Researcher: The target is a TIGR02301 family protein from Hyphomicrobiales, possibly a single domain of it: MLRMAEVLGSLHYLRNLCGETSSEWRDRMDAIIAAENPDETERLRLVSSFNHGYRAFSDNYLRCTPSALAAIDRYMKEGESLSNEIISRYGN

The starting binder is a nanobody, numbered sequentially along its chain: QVQLQESGGGLVQPGGSLRLSCAASGDTSNIFETGWYRQSPGKQRELVATIMIDGYADHVYSVKGRFTISRENAKNAWYLQMNSLKPEDTGVYYCHAEDKSDVDSWGQGTQVTVSS

The two are predicted to dock like this:
Amino acid sequence: MLRMAEVLGSLHYLRNLCGETSSEWRDRMDAIIAAENPDETERLRLVSSFNHGYRAFSDNYLRCTPSALAAIDRYMKEGESLSNEIISRYGN
Amino acid sequence: QVQLQESGGGLVQPGGSLRLSCAASGDTSNIFETGWYRQSPGKQRELVATIMIDGYADHVYSVKGRFTISRENAKNAWYLQMNSLKPEDTGVYYCHAEDKSDVDSWGQGTQVTVSS
């Protein structure tokens, strides 16, 4: 769950860098938190993990470069994999 | 180096309001995450609220709906509007900033006392 939040935060930065500015990835994180209904301690860990991922690329990716686009692709695949794992754990 | 200075603390009756301000000076170009923490006597410093450079604010449950964090990036300042204050809000309030490289900066603290 914490890795998922971090991945979404990195996508928030990179997708806003390489595309339209939007809150899509923050909205996804908020929706996950609402669905999981964690206690306050875990909620704060999720928010912190998202913000850590958001910050992680801000120093090294100032413009939308080919390596930023490659990072987006990798994080999109990781986010999909983590999402499927979470659904498997709670969907059955 | 980033230096942070709080202002706006004081003594207030239950149900009252205060507005805390934090002013940053020095090398402020990389401030990414900002926030407020508080510490009651004999307890650990605890998070109150954060606001990111993109304007996303988060408040802990105990203050949500009563406190509002806000940020002026152009002035390197952020604020905590505290309404409906309760005695349990009493403590020393610290402003906090974190840059893009995870370097923390802290203010010296401002006392808030909520007492009848």

How does it sit?

Modeller: Every structure and outcome here comes from computation, not measurement. The binder lies against a mostly helical surface. Its CDR2 spans the target's His12, Arg26, Asp30, Arg43, Val47, Asn51 and Tyr54, and framework Tyr61 rests on target Glu40 and Arg43. From CDR1 and CDR3, the binder's Glu33, Glu98 and Asp102 form salt bridges with target Arg55.

Researcher: The first round is F32W+Y56D+K100S+S101T. Binder Phe32 packs against target Tyr54 and Arg55, Tyr56 meets target Arg26 and Asp30, Lys100 lies on target Ser58 and Asp59, and Ser101 grazes that aspartate. Does binding rise?

Modeller: No, predicted binding falls sharply, and no reliable pose emerges. Placing an aspartate near target Asp30 may cause repulsion, though any of the mutations could contribute.

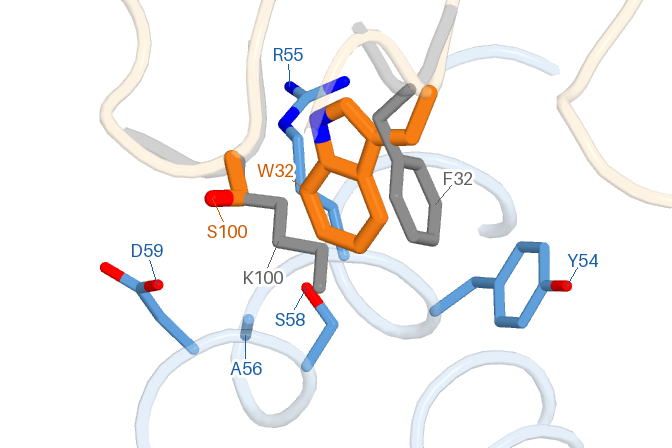
F32W and K100S overlaid on the earlier pose near target Tyr54, Arg55 and Asp59, with old side chains gray, new ones orange and target residues blue. Here and below, any dashes link polar atoms that lie close in one sampled model; the description keeps to bonds found in a majority of the models.

Researcher: Say we make T34S+M52W+S101H+D102R. Binder Thr34 has no stable contact, Met52 touches target Asn51, Ser101 grazes target Asp59, and Asp102 pairs with target Arg55. Gain, loss or no real change?

Modeller: A predicted gain, and this becomes the working design. Trp52 covers target Asn51, Tyr54 and Arg55. Arg102 hydrogen-bonds to target His52 and lies against Arg55 despite their like charges. Ser34 and His101 add little contact. The broader ring and new hydrogen bond plausibly outweigh the lost salt bridge, but neither is tested alone.

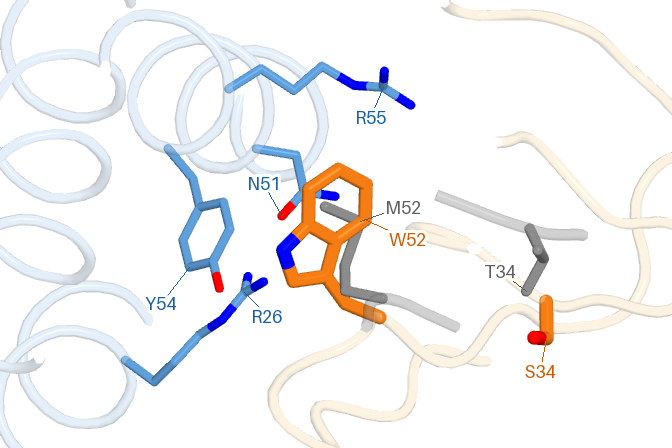
M52W and T34S, with target Arg26, Asn51, Tyr54 and Arg55.

Researcher: Binder Ile53 leans on target Tyr54, and His101 brushes target Arg55 and Asp59. Would I53P+H101S be a gain or a loss?

Modeller: Neither one, by prediction, so the working design stays. Pro53 only skims target Tyr54 and Ser101 has no lasting contact. Binder Asp54 picks up packing and a backbone hydrogen bond with that tyrosine, perhaps compensating.

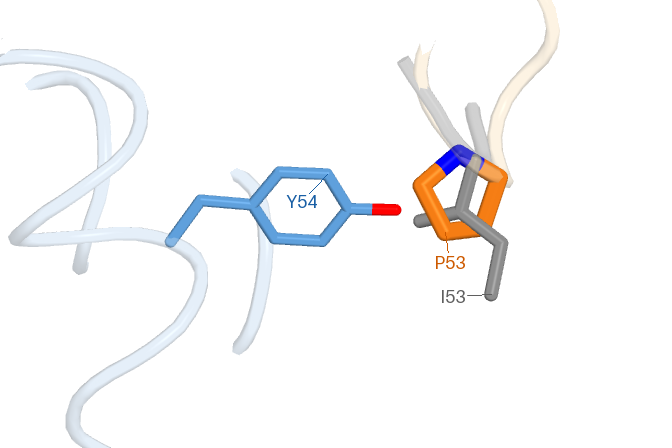
I53P beside target Tyr54.

Researcher: Binder Tyr56 rests on target Arg26 and hydrogen-bonds to Asp30, while Arg102 bonds to target His52. Does Y56W+R102H disrupt association?

Modeller: Yes, it is predicted to suffer badly. Trp56 reaches target Arg26 and Val47, and His102 touches target Arg55, but both hydrogen bonds vanish. Their loss probably costs more than the larger ring supplies.

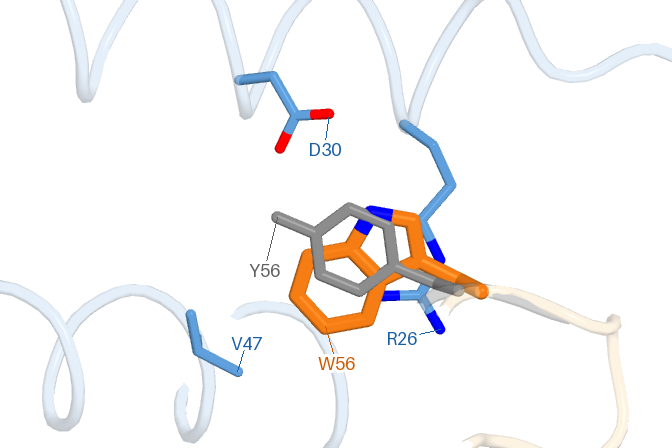
Y56W with target Arg26, Asp30 and Val47.

Researcher: Take F32E+Y56Q+D58Y+K100W. Binder Phe32 and Tyr56 lay their rings on target Tyr54 and Arg26, respectively, while Asp58 and Lys100 form salt bridges with target Arg43 and Asp59. Does binding rise?

Modeller: No, it drops steeply in the prediction, with no dependable pose. Removing ring packing and charge pairs together may leave too little to hold the binder.

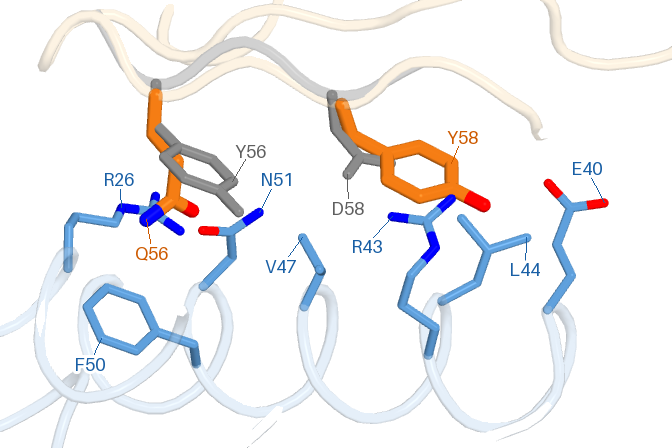
Y56Q and D58Y overlaid on the earlier pose, near target Arg26, Arg43 and Val47.

Researcher: Suppose we introduce F32Y+D54Y+D58V+H101Y. Binder Phe32 covers target Tyr54, Arg55 and Ser58; Asp54 bonds to target His12 and Arg26; Asp58 pairs with target Arg43; and His101 grazes the surface. What happens?

Modeller: A large predicted loss, with the placement uncertain. One suspect is D54Y, since tyrosine cannot reproduce a compact, charged link to target His12 and Arg26.

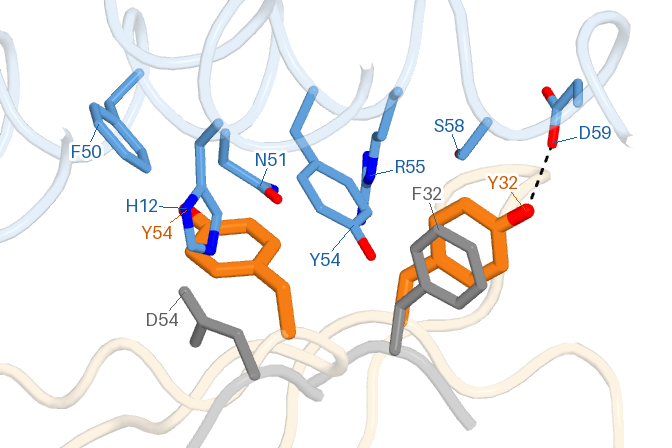
D54Y and F32Y, with target His12, Tyr54 and Arg55.

Researcher: Binder His59 makes a backbone hydrogen bond with target Arg43. Glu98, Asp99 and Arg102 all engage target Arg55, and Arg102 also reaches target His52. Would H59W+E98W+D99W+R102D be a gain or a loss?

Modeller: A heavy loss, as modelled. Trp59 keeps the backbone bond, but Trp98 trades a salt bridge for packing and Trp99 finds no partner. Asp102 loses target His52 and sits near target Asp59, a like charge. Dismantling CDR3's polar contacts is the likely cost.

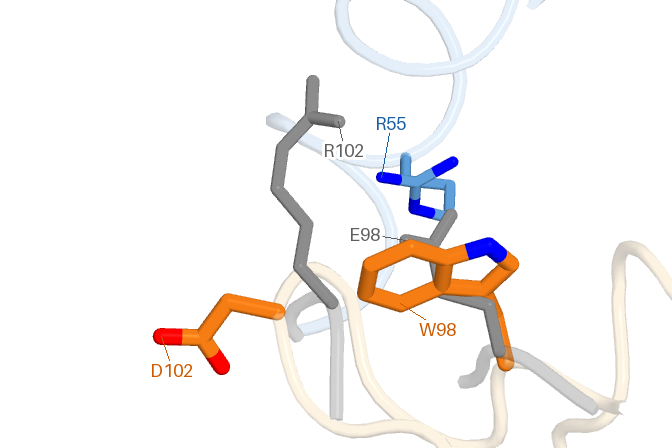
R102D and E98W near target Arg55, with the old binder overlaid on the new pose.

Researcher: Consider Y56W+D99T+H101S+R102E. Binder Tyr56 bonds to target Asp30, Asp99 to Arg55 through a backbone contact, and Arg102 to target His52; His101 is peripheral. Is association disrupted?

Modeller: Yes, severely, in the model. Trp56 packs widely without the Asp30 bond, Thr99 skims target Arg55, and Ser101 makes no stable contact. Glu102 forms a salt bridge with Arg55 but loses target His52, which suggests that matching the nearest charge is not enough.

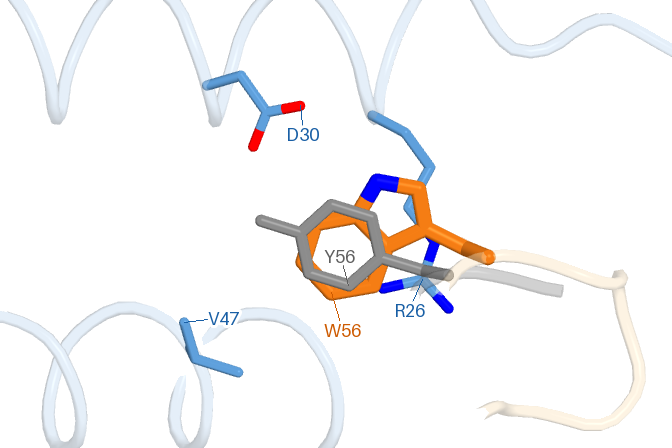
Y56W among target Arg26, Asp30 and Val47.

Researcher: Binder Asp54, Tyr56, Asp99 and Arg102 hydrogen-bond to target His12, Asp30, Arg55 and His52, respectively. Does binding rise after D54L+Y56S+D99R+R102Y?

Modeller: No, computed binding falls a long way, and the pose is unresolved. Polar links across the site are disturbed at once, and Arg99 may crowd more positive charge near target Arg55.

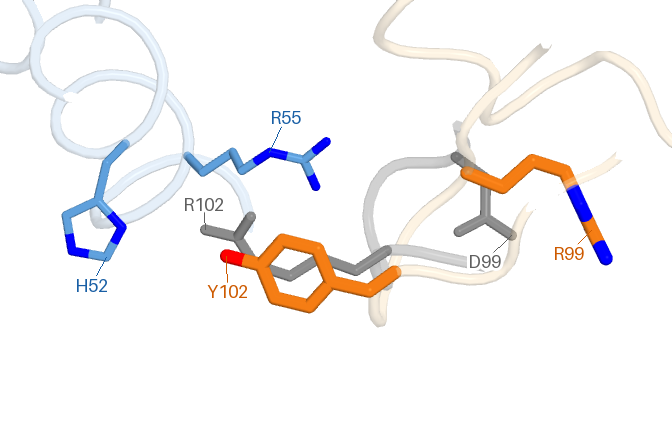
R102Y and D99R overlaid on the earlier pose, beside target His52 and Arg55.

Researcher: Say we make W52I+I53L+Y56F+D58Y. Binder Trp52 and Ile53 share target Tyr54, Tyr56 bonds to target Asp30, and Asp58 pairs with target Arg43. Gain, loss or no change?

Modeller: A major predicted loss, without a trustworthy pose. Phenylalanine lacks the hydroxyl to bond with target Asp30, and isoleucine offers less surface than tryptophan. Either could matter.

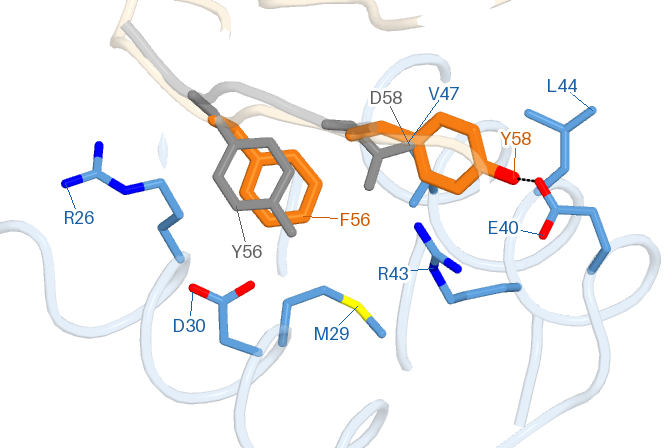
Y56F and D58Y, with target Arg26, Asp30, Arg43 and Val47.

Researcher: Binder Trp52 covers target Asn51, Tyr54 and Arg55, Asp58 pairs with target Arg43, His101 grazes target Asp59, and Arg102 bonds to target His52. Would W52M+D58L+H101S+R102D help or hurt?

Modeller: It is predicted to hurt greatly. Leu58 settles on target Leu44 and Val47, Met52 retains target Asn51 and Tyr54, Ser101 loses contact, and Asp102 pairs with target Arg55 again. This undoes most of the second round, which may explain the result regardless of the leucine.

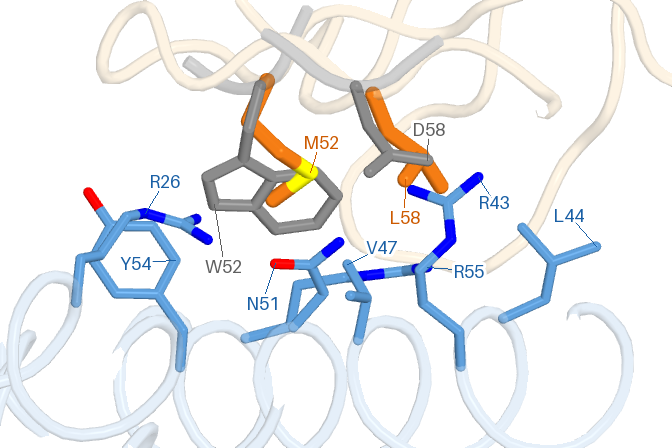
W52M and D58L, with target Leu44, Val47, Asn51 and Tyr54.

Researcher: Binder Tyr56 contacts target Arg26 and Asp30, and Asp58 has its salt bridge to target Arg43. Does Y56H+D58V disrupt association?

Modeller: No, predicted association improves, and both mutations enter the working design. His56 keeps the Arg26 packing and Asp30 hydrogen bond with a smaller ring. Val58 gives up the salt bridge and packs against target Val47. A nonpolar neighbor may suit that spot, since an exposed salt bridge often adds little, but the credit belongs to the pair.

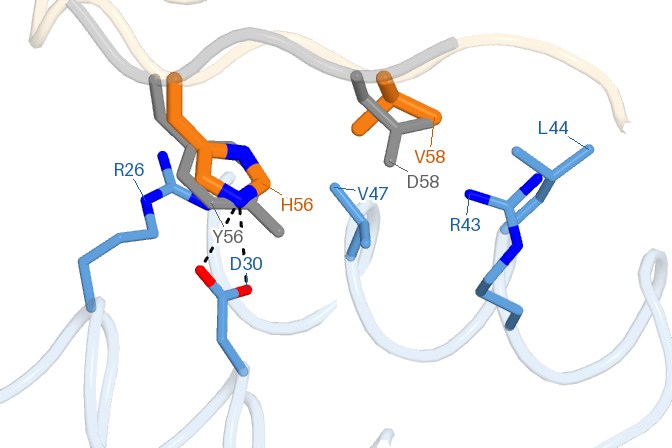
Y56H and D58V, with target Arg26, Asp30, Arg43 and Val47.

Researcher: Take W52T+H56W+H101S+R102E. Binder Trp52 sits on target Asn51 and Tyr54, His56 on target Arg26 and Asp30, and His101 loosely by target Asp59, while Arg102 bonds to target His52. Does binding rise?

Modeller: No, the prediction is much weaker. Trp56 keeps the Asp30 bond and adds target Met29, Val47 and Phe50. However, Thr52 hardly reaches target Asn51, Ser101 loses contact, and Glu102 exchanges target His52 for Arg55. The extra packing apparently cannot cover those losses.

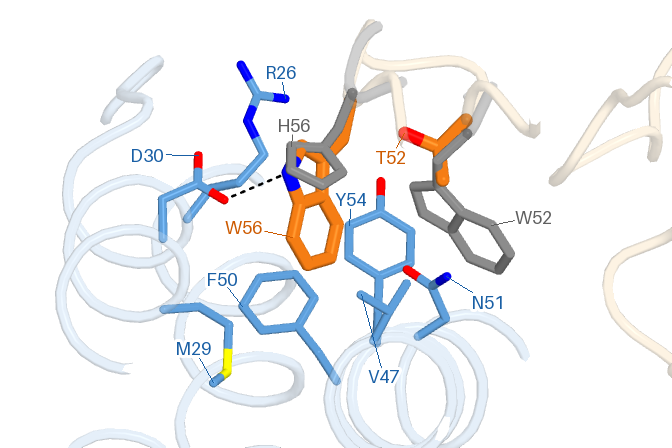
H56W and W52T, with target Met29, Asp30, Phe50, Asn51 and Tyr54.

Researcher: Suppose we introduce F32L+A57T+D99V+D104E. Binder Phe32 packs against target Tyr54, Arg55 and Ser58, and Asp99 has a backbone bond with Arg55. Ala57 and Asp104 make no stable contact. Gain, loss or neither?

Modeller: A computed gain, so all these mutations join the working design. Leu32 touches only lightly, and the other new residues have no lasting contact. Elsewhere, binder His101 gains a backbone hydrogen bond with target Asp59, while Asp54 and His56 add packing on target His12 and Val47. The mutated residues' own contacts don't explain the gain; the loops may settle better.

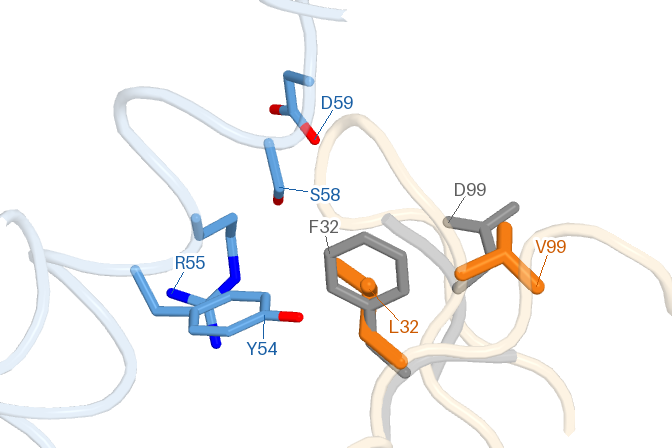
F32L and D99V, with target Tyr54, Arg55, Ser58 and Asp59.

Researcher: Binder Trp52 lies on target Asn51 and Tyr54, His56 bonds to target Asp30, Glu98 pairs with target Arg55, and Lys100 contacts target Ser58 and Asp59. Would W52Y+H56Y+E98Q+K100N be a gain or a loss?

Modeller: A large modelled loss, with no credible pose. Tyrosine served at binder position 56 earlier, so the smaller ring at 52 or the neutralized CDR3 charges seem likelier causes.

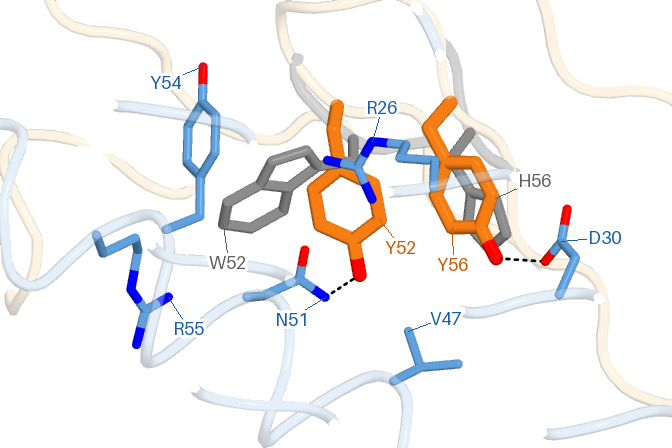
H56Y and W52Y, with target Arg26, Asp30, Asn51 and Tyr54.

Researcher: Binder Ile53 touches target Tyr54, while His56, His59 and Arg102 bond to target Asp30, Arg43 and His52, respectively. Does I53S+H56W+H59R+R102K disrupt association?

Modeller: Yes, strongly, by prediction, and no pose is convincing. Serine offers less packing, and Arg59 could be repelled by target Arg43, but the causes cannot be separated.

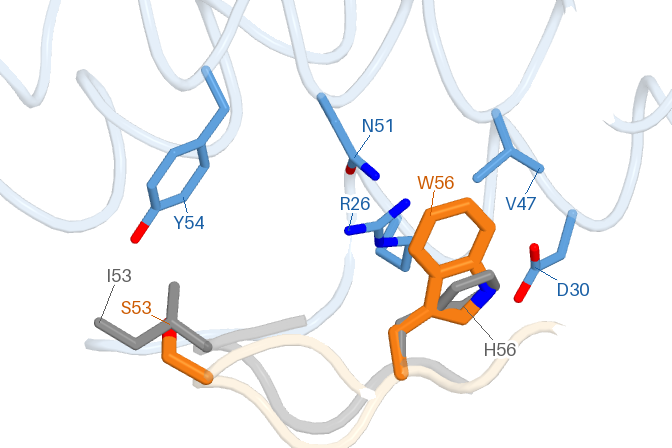
H56W and I53S overlaid on the earlier pose, near target Arg26, Asp30 and Tyr54.

Researcher: Consider W52K+H59W+H101N+R102Y. Binder Trp52 covers target Asn51 and Tyr54, His59 and His101 make backbone bonds with target Arg43 and Asp59, and Arg102 bonds to target His52. Does binding rise?

Modeller: No, it is expected to fall sharply, and the placement is unreliable. Lysine at 52 replaces a broad ring with positive charge near target Arg55, probably a poor exchange.

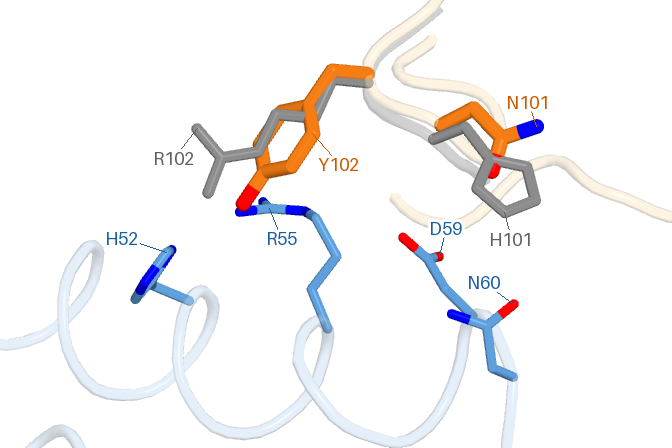
R102Y and H101N overlaid on the earlier pose, beside target His52, Arg55 and Asp59.

Researcher: Say we make L32M+D54F+H101M+R102K. Binder Leu32 skims target Tyr54, Asp54 bonds to target His12 and Arg26, His101 to target Asp59, and Arg102 to target His52. Which way does it go?

Modeller: Far downward in predicted binding, again without a settled pose. Phenylalanine can make neither of binder Asp54's polar bonds, a plausible cause among several.

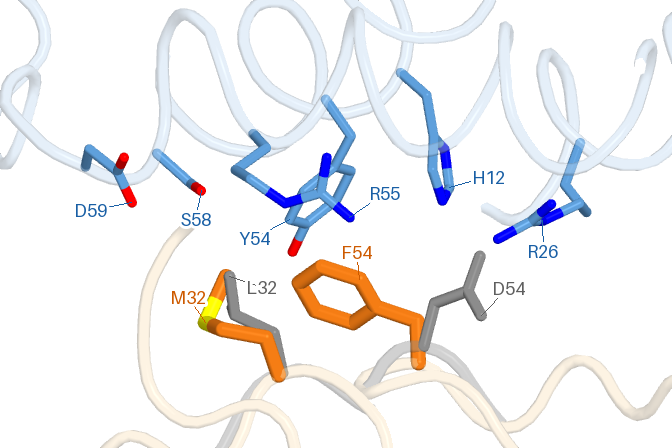
D54F and L32M overlaid on the earlier pose, near target His12, Arg26 and Tyr54.

Researcher: Binder Leu32 brushes target Tyr54, Arg55, Ser58 and Asp59, and Arg102 meets target His52 and Arg55. Would L32I+R102K be a gain or a loss?

Modeller: A predicted loss, though a milder one. Ile32 packs against target Tyr54, and Lys102 keeps target Arg55 but loses the His52 bond. Arginine's reach and hydrogen-bonding geometry may matter beyond its charge, although the isoleucine could contribute too.

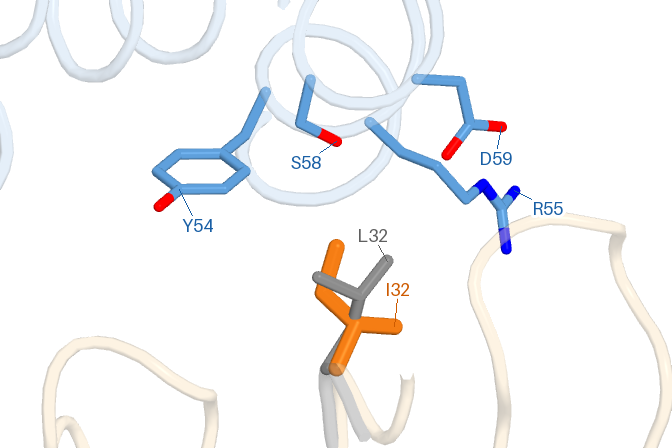
L32I with target Tyr54, Arg55, Ser58 and Asp59.

Researcher: Which design comes out best overall?

Modeller: The working design from round fourteen, carrying F32L+T34S+M52W+Y56H+A57T+D58V+D99V+S101H+D102R+D104E. It is predicted to bind far better than the start, with a confidently modelled interface.

Its sequence is: QVQLQESGGGLVQPGGSLRLSCAASGDTSNILESGWYRQSPGKQRELVATIWIDGHTVHVYSVKGRFTISRENAKNAWYLQMNSLKPEDTGVYYCHAEVKHRVESWGQGTQVTVSS

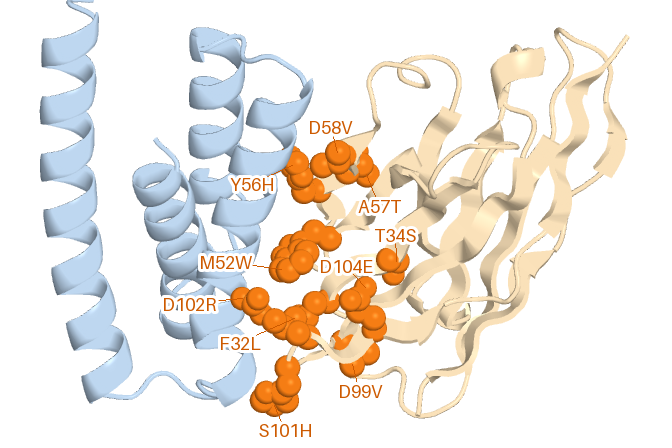
The whole final complex, with the target pale blue, the binder pale orange and side chains that differ from the start as orange spheres.

Researcher: What does this target want from a binder?

Modeller: In the binder's CDR2, the predictions favor tryptophan at 52 over target Asn51 and Tyr54, aspartate at 54 linking target His12 and Arg26, a compact hydrogen-bonding ring such as histidine at 56 facing target Asp30, and valine at 58 against target Val47. Binder His59 and Tyr61 supply backbone bonds with target Arg43 and Glu40.

In CDR3, they favor Glu98 paired with target Arg55, Lys100 and His101 along target Ser58 and Asp59, and arginine at 102 reaching target His52, even beside a like charge.

They disfavor nonpolar or aromatic replacements for binder Asp54, tryptophan at 56, smaller residues at 52, and exchanging Arg102, even for lysine or an acid that pairs with target Arg55. Since the mutations always come in groups, each preference remains an inference.